A nanobody against a DUF2524 family protein

The starting design was a 123-residue nanobody with no reliably predicted position on its target, a DUF2524 family protein from Bacillaceae. Every structure and outcome here reflects a computed view of the interface, not a laboratory measurement.

Target sequence: MMAIYKQMDAMLSKVEETIAMARSEWEEGQKLEYYDQEEYSLLQQRINEVEDELSHLLRSTTPQQRVELERAQARLRQMQNAMILGQ

Starting nanobody: QVQLQESGGGLVQAGDSLRLSCAASGRIDSKYFMGWFRQAPGKEREFVAASRAFDLYADSVKGRFTISRNNAKNTVYLQMNSLKPEDTAVYYCVAGSSLTGFFRRNPDGGAYWGQGTQVTVSS

Residues are numbered sequentially along each chain, not by an antibody scheme. Each mutant was made from, and compared with, the best nanobody so far, called the incumbent.

In the Gly101 to Arg mutant, predicted binding was far stronger than in the starting design. The nanobody now took a definite position, with Arg101 in its CDR3 loop forming a salt bridge to target Glu28 and resting against target Leu32. Arginine's charged tip and long hydrocarbon stem probably suited this pairing of acidic and nonpolar neighbours. The mutant became the incumbent.

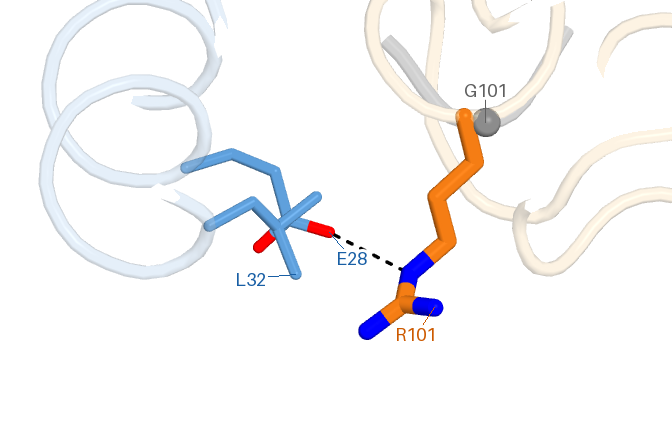
Gly101 to Arg beside target Glu28 and Leu32, with the old residue gray, the new orange and the target's residues blue. Here and below, any dashes link polar atoms that lie close in one sampled model; the text follows the consensus of the predictions, so the two can differ.

In the presence of Thr100 to Ile, modelled binding appeared enhanced. The CDR3 threonine had hydrogen-bonded to target Glu25 and Glu39. Isoleucine retained only the backbone bond to Glu25, but packed against target Tyr34 and Glu39 as well as Glu28, while binder Leu56 gained contact with target Leu42. Broader packing apparently outweighed the lost polar bonds, and the change was kept.

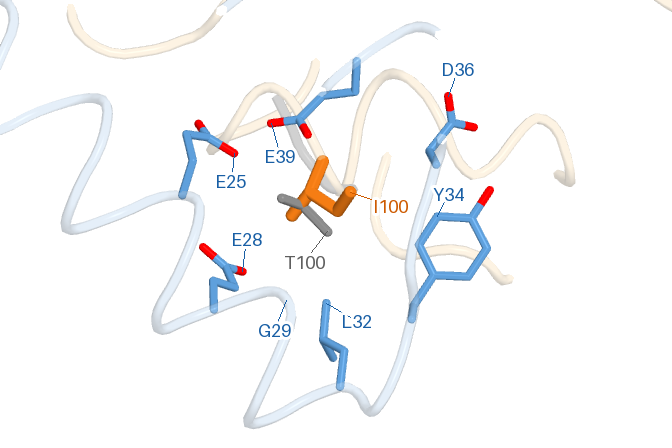
Thr100 to Ile among target Glu25, Glu28, Tyr34 and Glu39.

Where Tyr57 to Asn and Leu99 to Thr were made, predicted affinity fell steeply, and neither was kept. Tyr57 in CDR2 had only grazed target Leu42, whereas Leu99 in CDR3 had lain against target Glu25, Glu39 and Leu43, its backbone hydrogen-bonded to Glu25. The mutant had no dependable placement. Shortening the leucine seemed the likelier cause, though the changes were not separated.

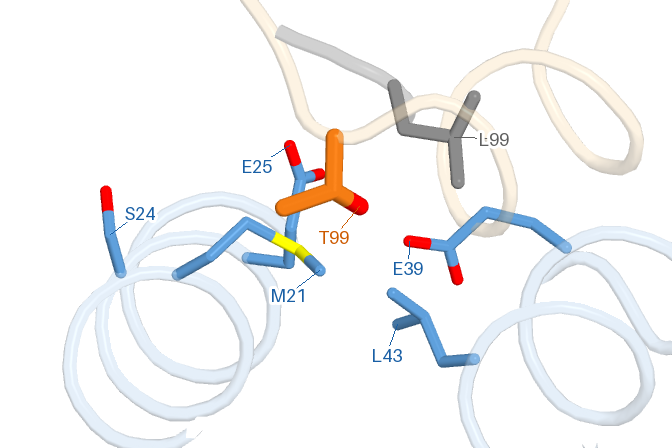
Leu99 to Thr, laid onto the incumbent's pose, near target Glu25, Glu39 and Leu43.

Grafting Phe54 to Tyr, Leu99 to His and Arg104 to Tyr onto the incumbent greatly loosened its modelled grip, and the mutant was discarded. Besides replacing the leucine, it altered Phe54 in CDR2, which had rested on target Met21 and Arg46, and Arg104 in CDR3, which had met target Leu32 and Tyr34. Any of these disturbances could have left its position uncertain.

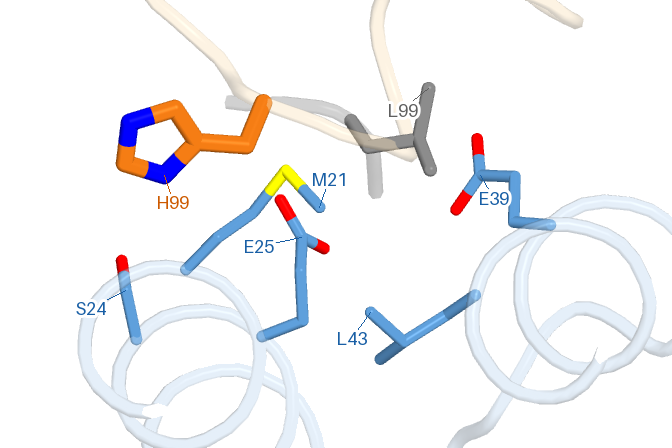
Leu99 to His near target Met21, Glu25, Glu39 and Leu43.

The computed interaction between the target and the Phe103 to Val mutant suffered badly, so the incumbent stood. This CDR3 phenylalanine had spanned target Asp36, Glu38, Glu39 and Leu42, with a backbone hydrogen bond to target Tyr34. Valine was probably too short to cover that surface, and no clear binding mode remained.

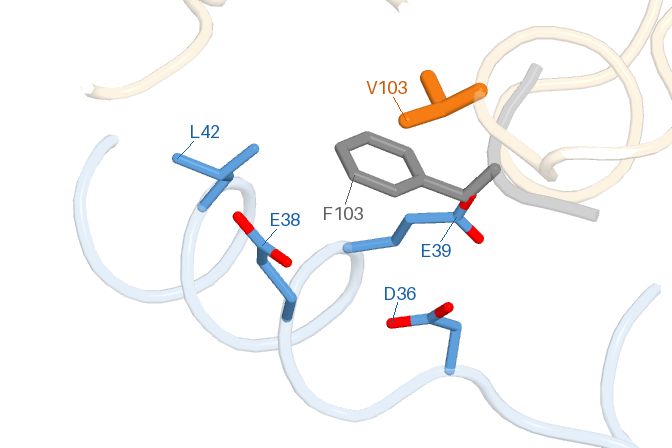
Phe103 to Val facing target Asp36, Glu38, Glu39 and Leu42.

For Arg52 to Val, Ser98 to Asn and Ile100 to Trp, the predicted verdict was a severely impaired binder, which was set aside. Arg52 had merely brushed target Met21, and Ser98 target Glu25 and Glu28. Bulky tryptophan may have overfilled the isoleucine's site, but with combined changes and no trustworthy complex this remained conjecture.

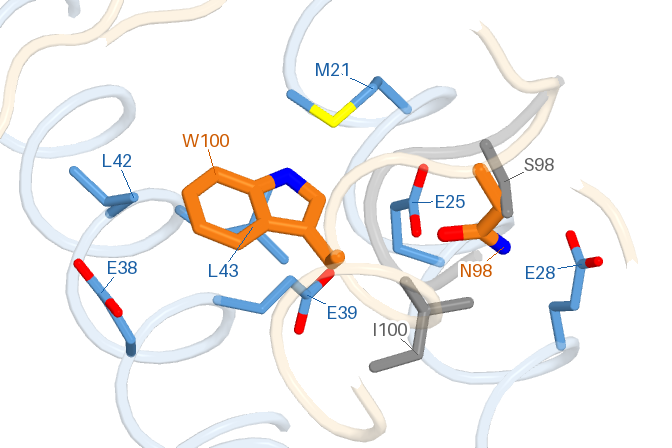
Ile100 to Trp and Ser98 to Asn, laid onto the incumbent's pose, near target Glu25, Glu28 and Glu39.

In the Phe103 to Ile mutant, the bond with the target was predicted to be far weaker than in the incumbent. Although hydrophobic, isoleucine did not sustain a defined complex. Like valine, it branches next to the backbone and may have lacked the reach to bridge target Asp36 and Leu42. Phenylalanine stayed.

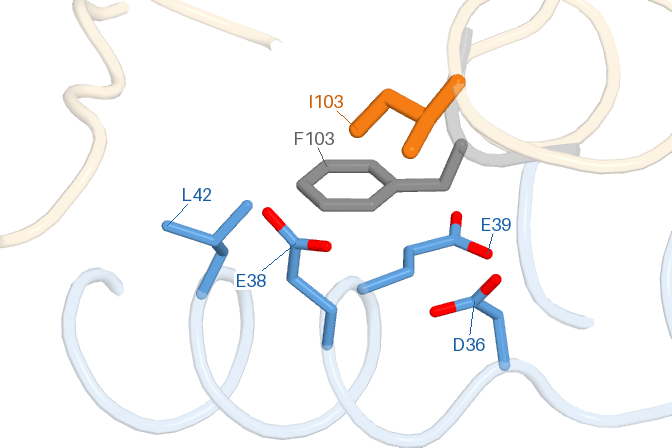
Phe103 to Ile facing target Asp36, Glu38, Glu39 and Leu42.

With Ile100 to Val and Phe103 to Arg present, modelled binding appeared greatly diminished, and both were dropped. Arginine might have seemed a match for the target's acidic Asp36, Glu38 and Glu39, yet the nanobody lost its settled position. The added charge apparently could not offset removing the ring while also trimming the isoleucine.

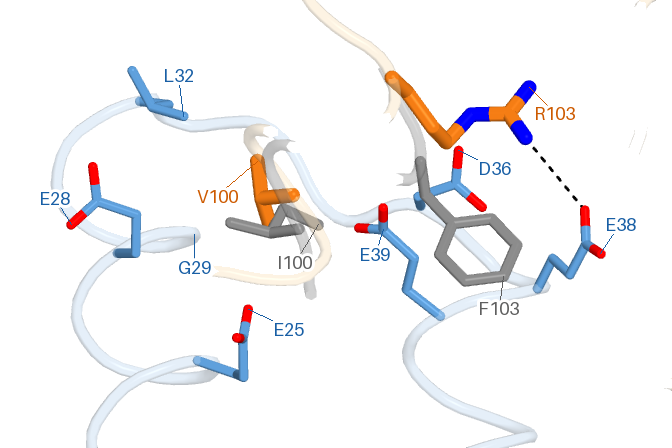
Phe103 to Arg and Ile100 to Val near target Glu28, Asp36, Glu38 and Glu39.

Where Leu99 to Ile was made, expected affinity dropped sharply, and leucine was retained. Simply moving a methyl branch, with no change in size, left the complex unresolved. The site formed by target Glu25, Glu39 and Leu43 thus seemed to recognize leucine's shape, beyond its nonpolar character.

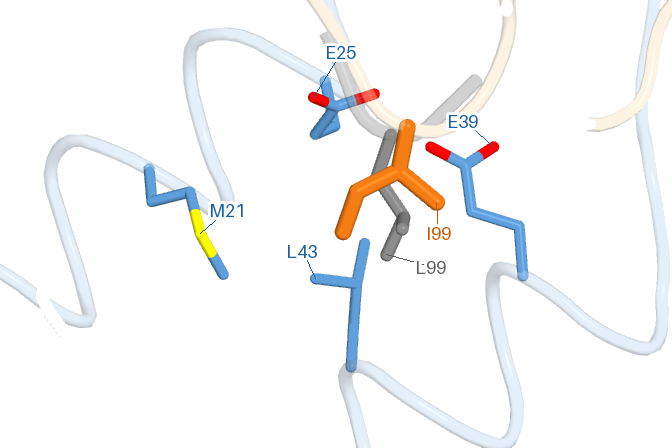
Leu99 to Ile near target Met21, Glu25, Glu39 and Leu43.

Introducing Arg52 to Ser and Leu99 to Phe loosened the predicted grip drastically, leaving the incumbent in place. No convincing complex emerged. Since Arg52 in CDR2 had made only glancing contact, a rigid ring fitting poorly in the leucine's site was the more plausible explanation.

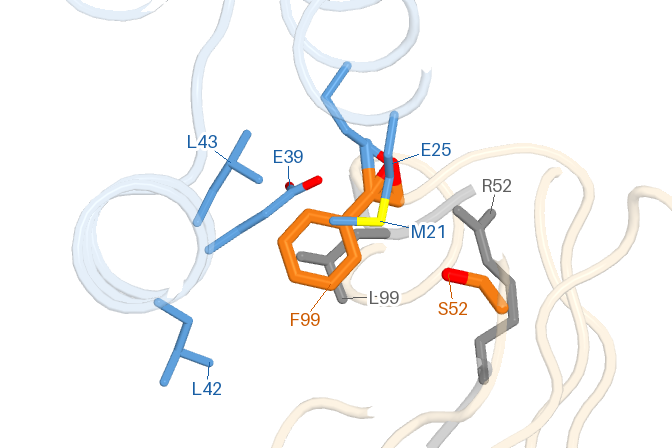
Leu99 to Phe and Arg52 to Ser near target Met21, Glu25, Glu39 and Leu43.

The modelled interaction between the target and the mutant carrying Phe54 to Trp and Leu99 to His suffered heavily, and neither change survived. A larger ring beside target Met21 and Arg46, a polar ring in place of leucine, or both could have unseated the nanobody.

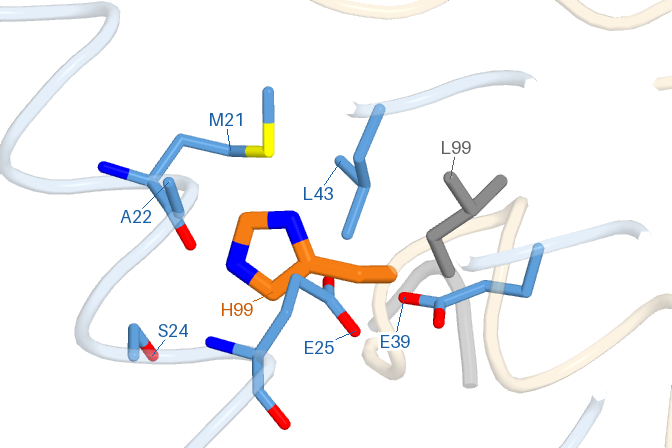
Leu99 to His, laid onto the incumbent's pose, near target Met21, Glu25, Glu39 and Leu43.

For Phe54 to Thr with Leu99 to His, the computed verdict was a much poorer binder, also discarded. Whether binder position 54 held tyrosine, tryptophan or small threonine, mutants with His99 found no firm placement. That implicated the shared histidine and left the tolerance of position 54 unknown.

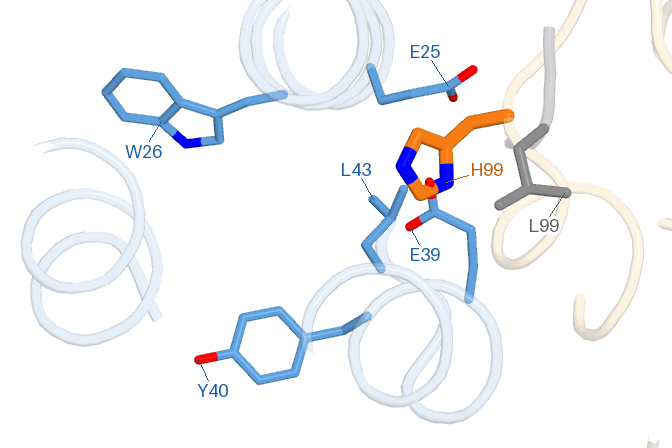
Leu99 to His, laid onto the incumbent's pose, near target Glu25, Trp26, Glu39 and Tyr40.

In the mutant combining Ala53 to Thr and Asp55 to Gln, predicted binding was stronger than in the incumbent, which it replaced. Neither CDR2 position touched the target consistently before or after, so contacts did not explain the gain. Removing a negative charge may have eased the approach to an acidic surface.

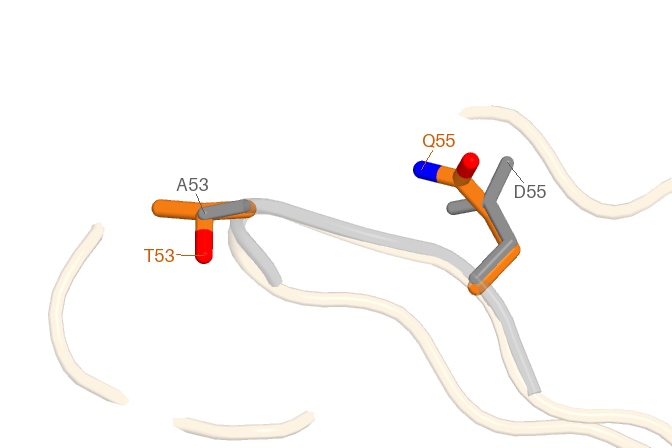
Ala53 to Thr and Asp55 to Gln, with no target residue close enough to draw.

In the presence of Gly96 to Ala, computed binding appeared essentially unaffected. This CDR3 position made no lasting contact with the target in either form, so the added methyl presumably had little to offer. The incumbent kept its glycine.

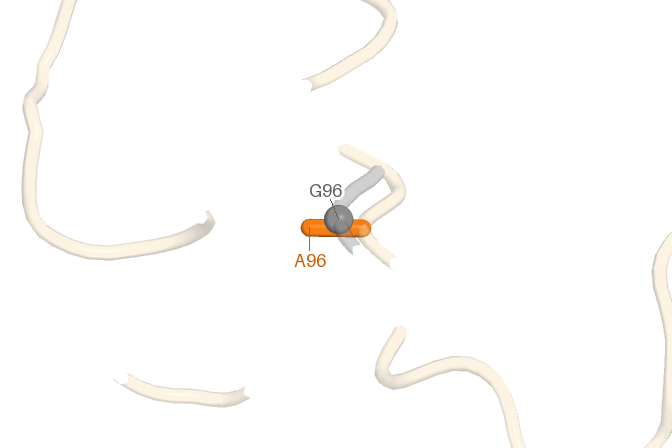
Gly96 to Ala, with no target residue close enough to draw.

Where Ser98 to Phe, Leu99 to Phe and Phe103 to Val were made, predicted affinity plunged, and the mutant was rejected. Leu99 had been resting on target Glu39, and Phe103 on the patch from target Asp36 to Leu42. Val103 alone had already unsettled the complex, and the new rings evidently provided no rescue.

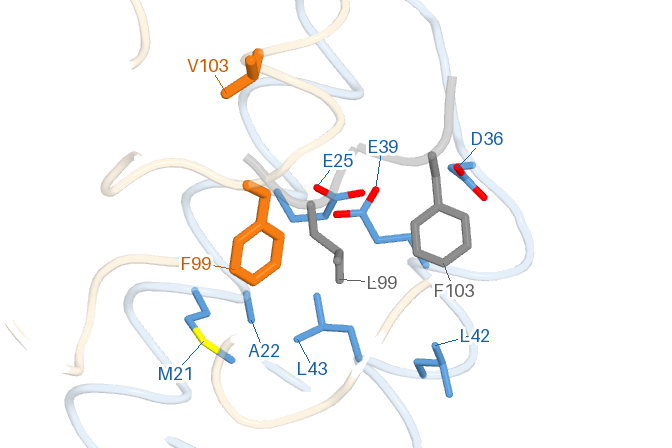
Leu99 to Phe and Phe103 to Val near target Glu25, Asp36, Glu39 and Leu42.

Grafting Leu99 to Asn onto the incumbent greatly weakened its expected grip, so leucine remained. Asparagine branches at the same point as leucine but ends in a polar amide. The loss of a defined complex suggested that packing against target Glu39 required a nonpolar side chain as well as a suitable outline.

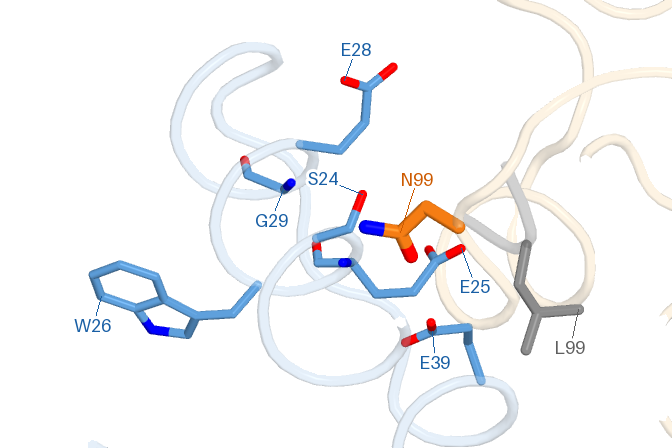
Leu99 to Asn, laid onto the incumbent's pose, near target Glu25, Glu28 and Glu39.

With Lys31 to Ser, Phe102 to Met and Phe103 to Met, the predicted interaction benefited, and the mutant became the incumbent. Met103 preserved the backbone bond to target Tyr34 and the packing on target Asp36, Glu38, Glu39 and Leu42, its flexible, unbranched chain perhaps reaching where valine and isoleucine could not. Binder Tyr57 gained a backbone hydrogen bond to target Gln45, and binder Leu99 met target Leu42. Positions 31 in CDR1 and 102 in CDR3 had no persistent target contact in either form, but no single change could be credited.

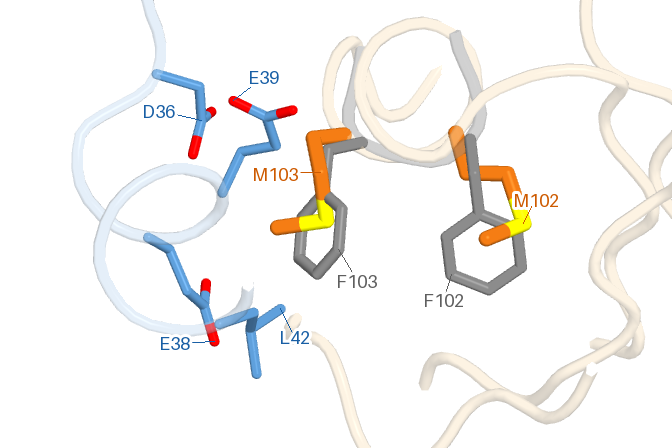
Phe103 to Met and Phe102 to Met, with target Asp36, Glu38, Glu39 and Leu42.

For Thr53 to Lys, the modelled verdict was a greatly impaired binder, and threonine stayed. Thr53 in CDR2 had by then come lightly against target Glu17, so a salt bridge might have been anticipated. Instead, the nanobody could no longer be placed reliably, a result that this marginal contact did not explain.

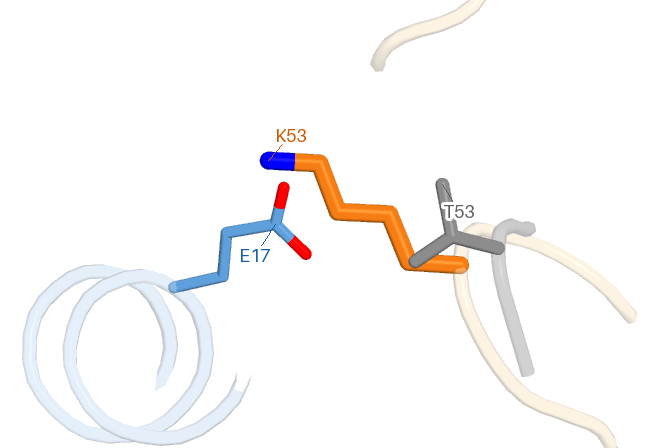
Thr53 to Lys, laid onto the incumbent's pose, near target Glu17.

The best design overall therefore carried Lys31 to Ser, Ala53 to Thr, Asp55 to Gln, Thr100 to Ile, Gly101 to Arg, Phe102 to Met and Phe103 to Met. It was predicted to bind far better than the start, through a confidently modelled interface.

Final nanobody: QVQLQESGGGLVQAGDSLRLSCAASGRIDSSYFMGWFRQAPGKEREFVAASRTFQLYADSVKGRFTISRNNAKNTVYLQMNSLKPEDTAVYYCVAGSSLIRMMRRNPDGGAYWGQGTQVTVSS

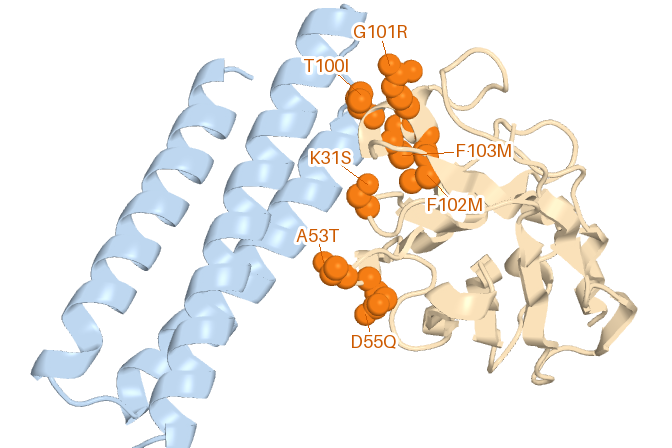
The final complex, with the target pale blue, the binder pale orange and side chains differing from the start as orange spheres.

On this acidic, largely helical surface, the predictions favored a CDR3 with closely fitted nonpolar side chains supported by arginines. They preferred leucine at binder position 99, isoleucine at 100 and a long nonpolar residue, methionine or phenylalanine, at 103, with backbone hydrogen bonds to target Glu25 and Tyr34. Binder Arg101 paired with target Glu28 despite the nearby positive charge of target Lys31, binder Arg105 paired with target Asp36 and Glu38, and binder Arg104 covered target Leu32 and Tyr34. Outside CDR3, the nanobody's framework Phe47 and its Leu56 leaned on target Leu42, its Phe54 lay on target Met21 and Arg46, and its Tyr57 bonded to target Gln45.

The predictions disfavored every replacement tried for binder Leu99, with isoleucine and asparagine tested alone, along with valine or isoleucine at 103 and lysine at 53. Tryptophan at 100 and arginine at 103 were suspect, though tested only in combinations. Positive charge was favored at particular sites, and a nearby acidic residue was not sufficient reason to add it.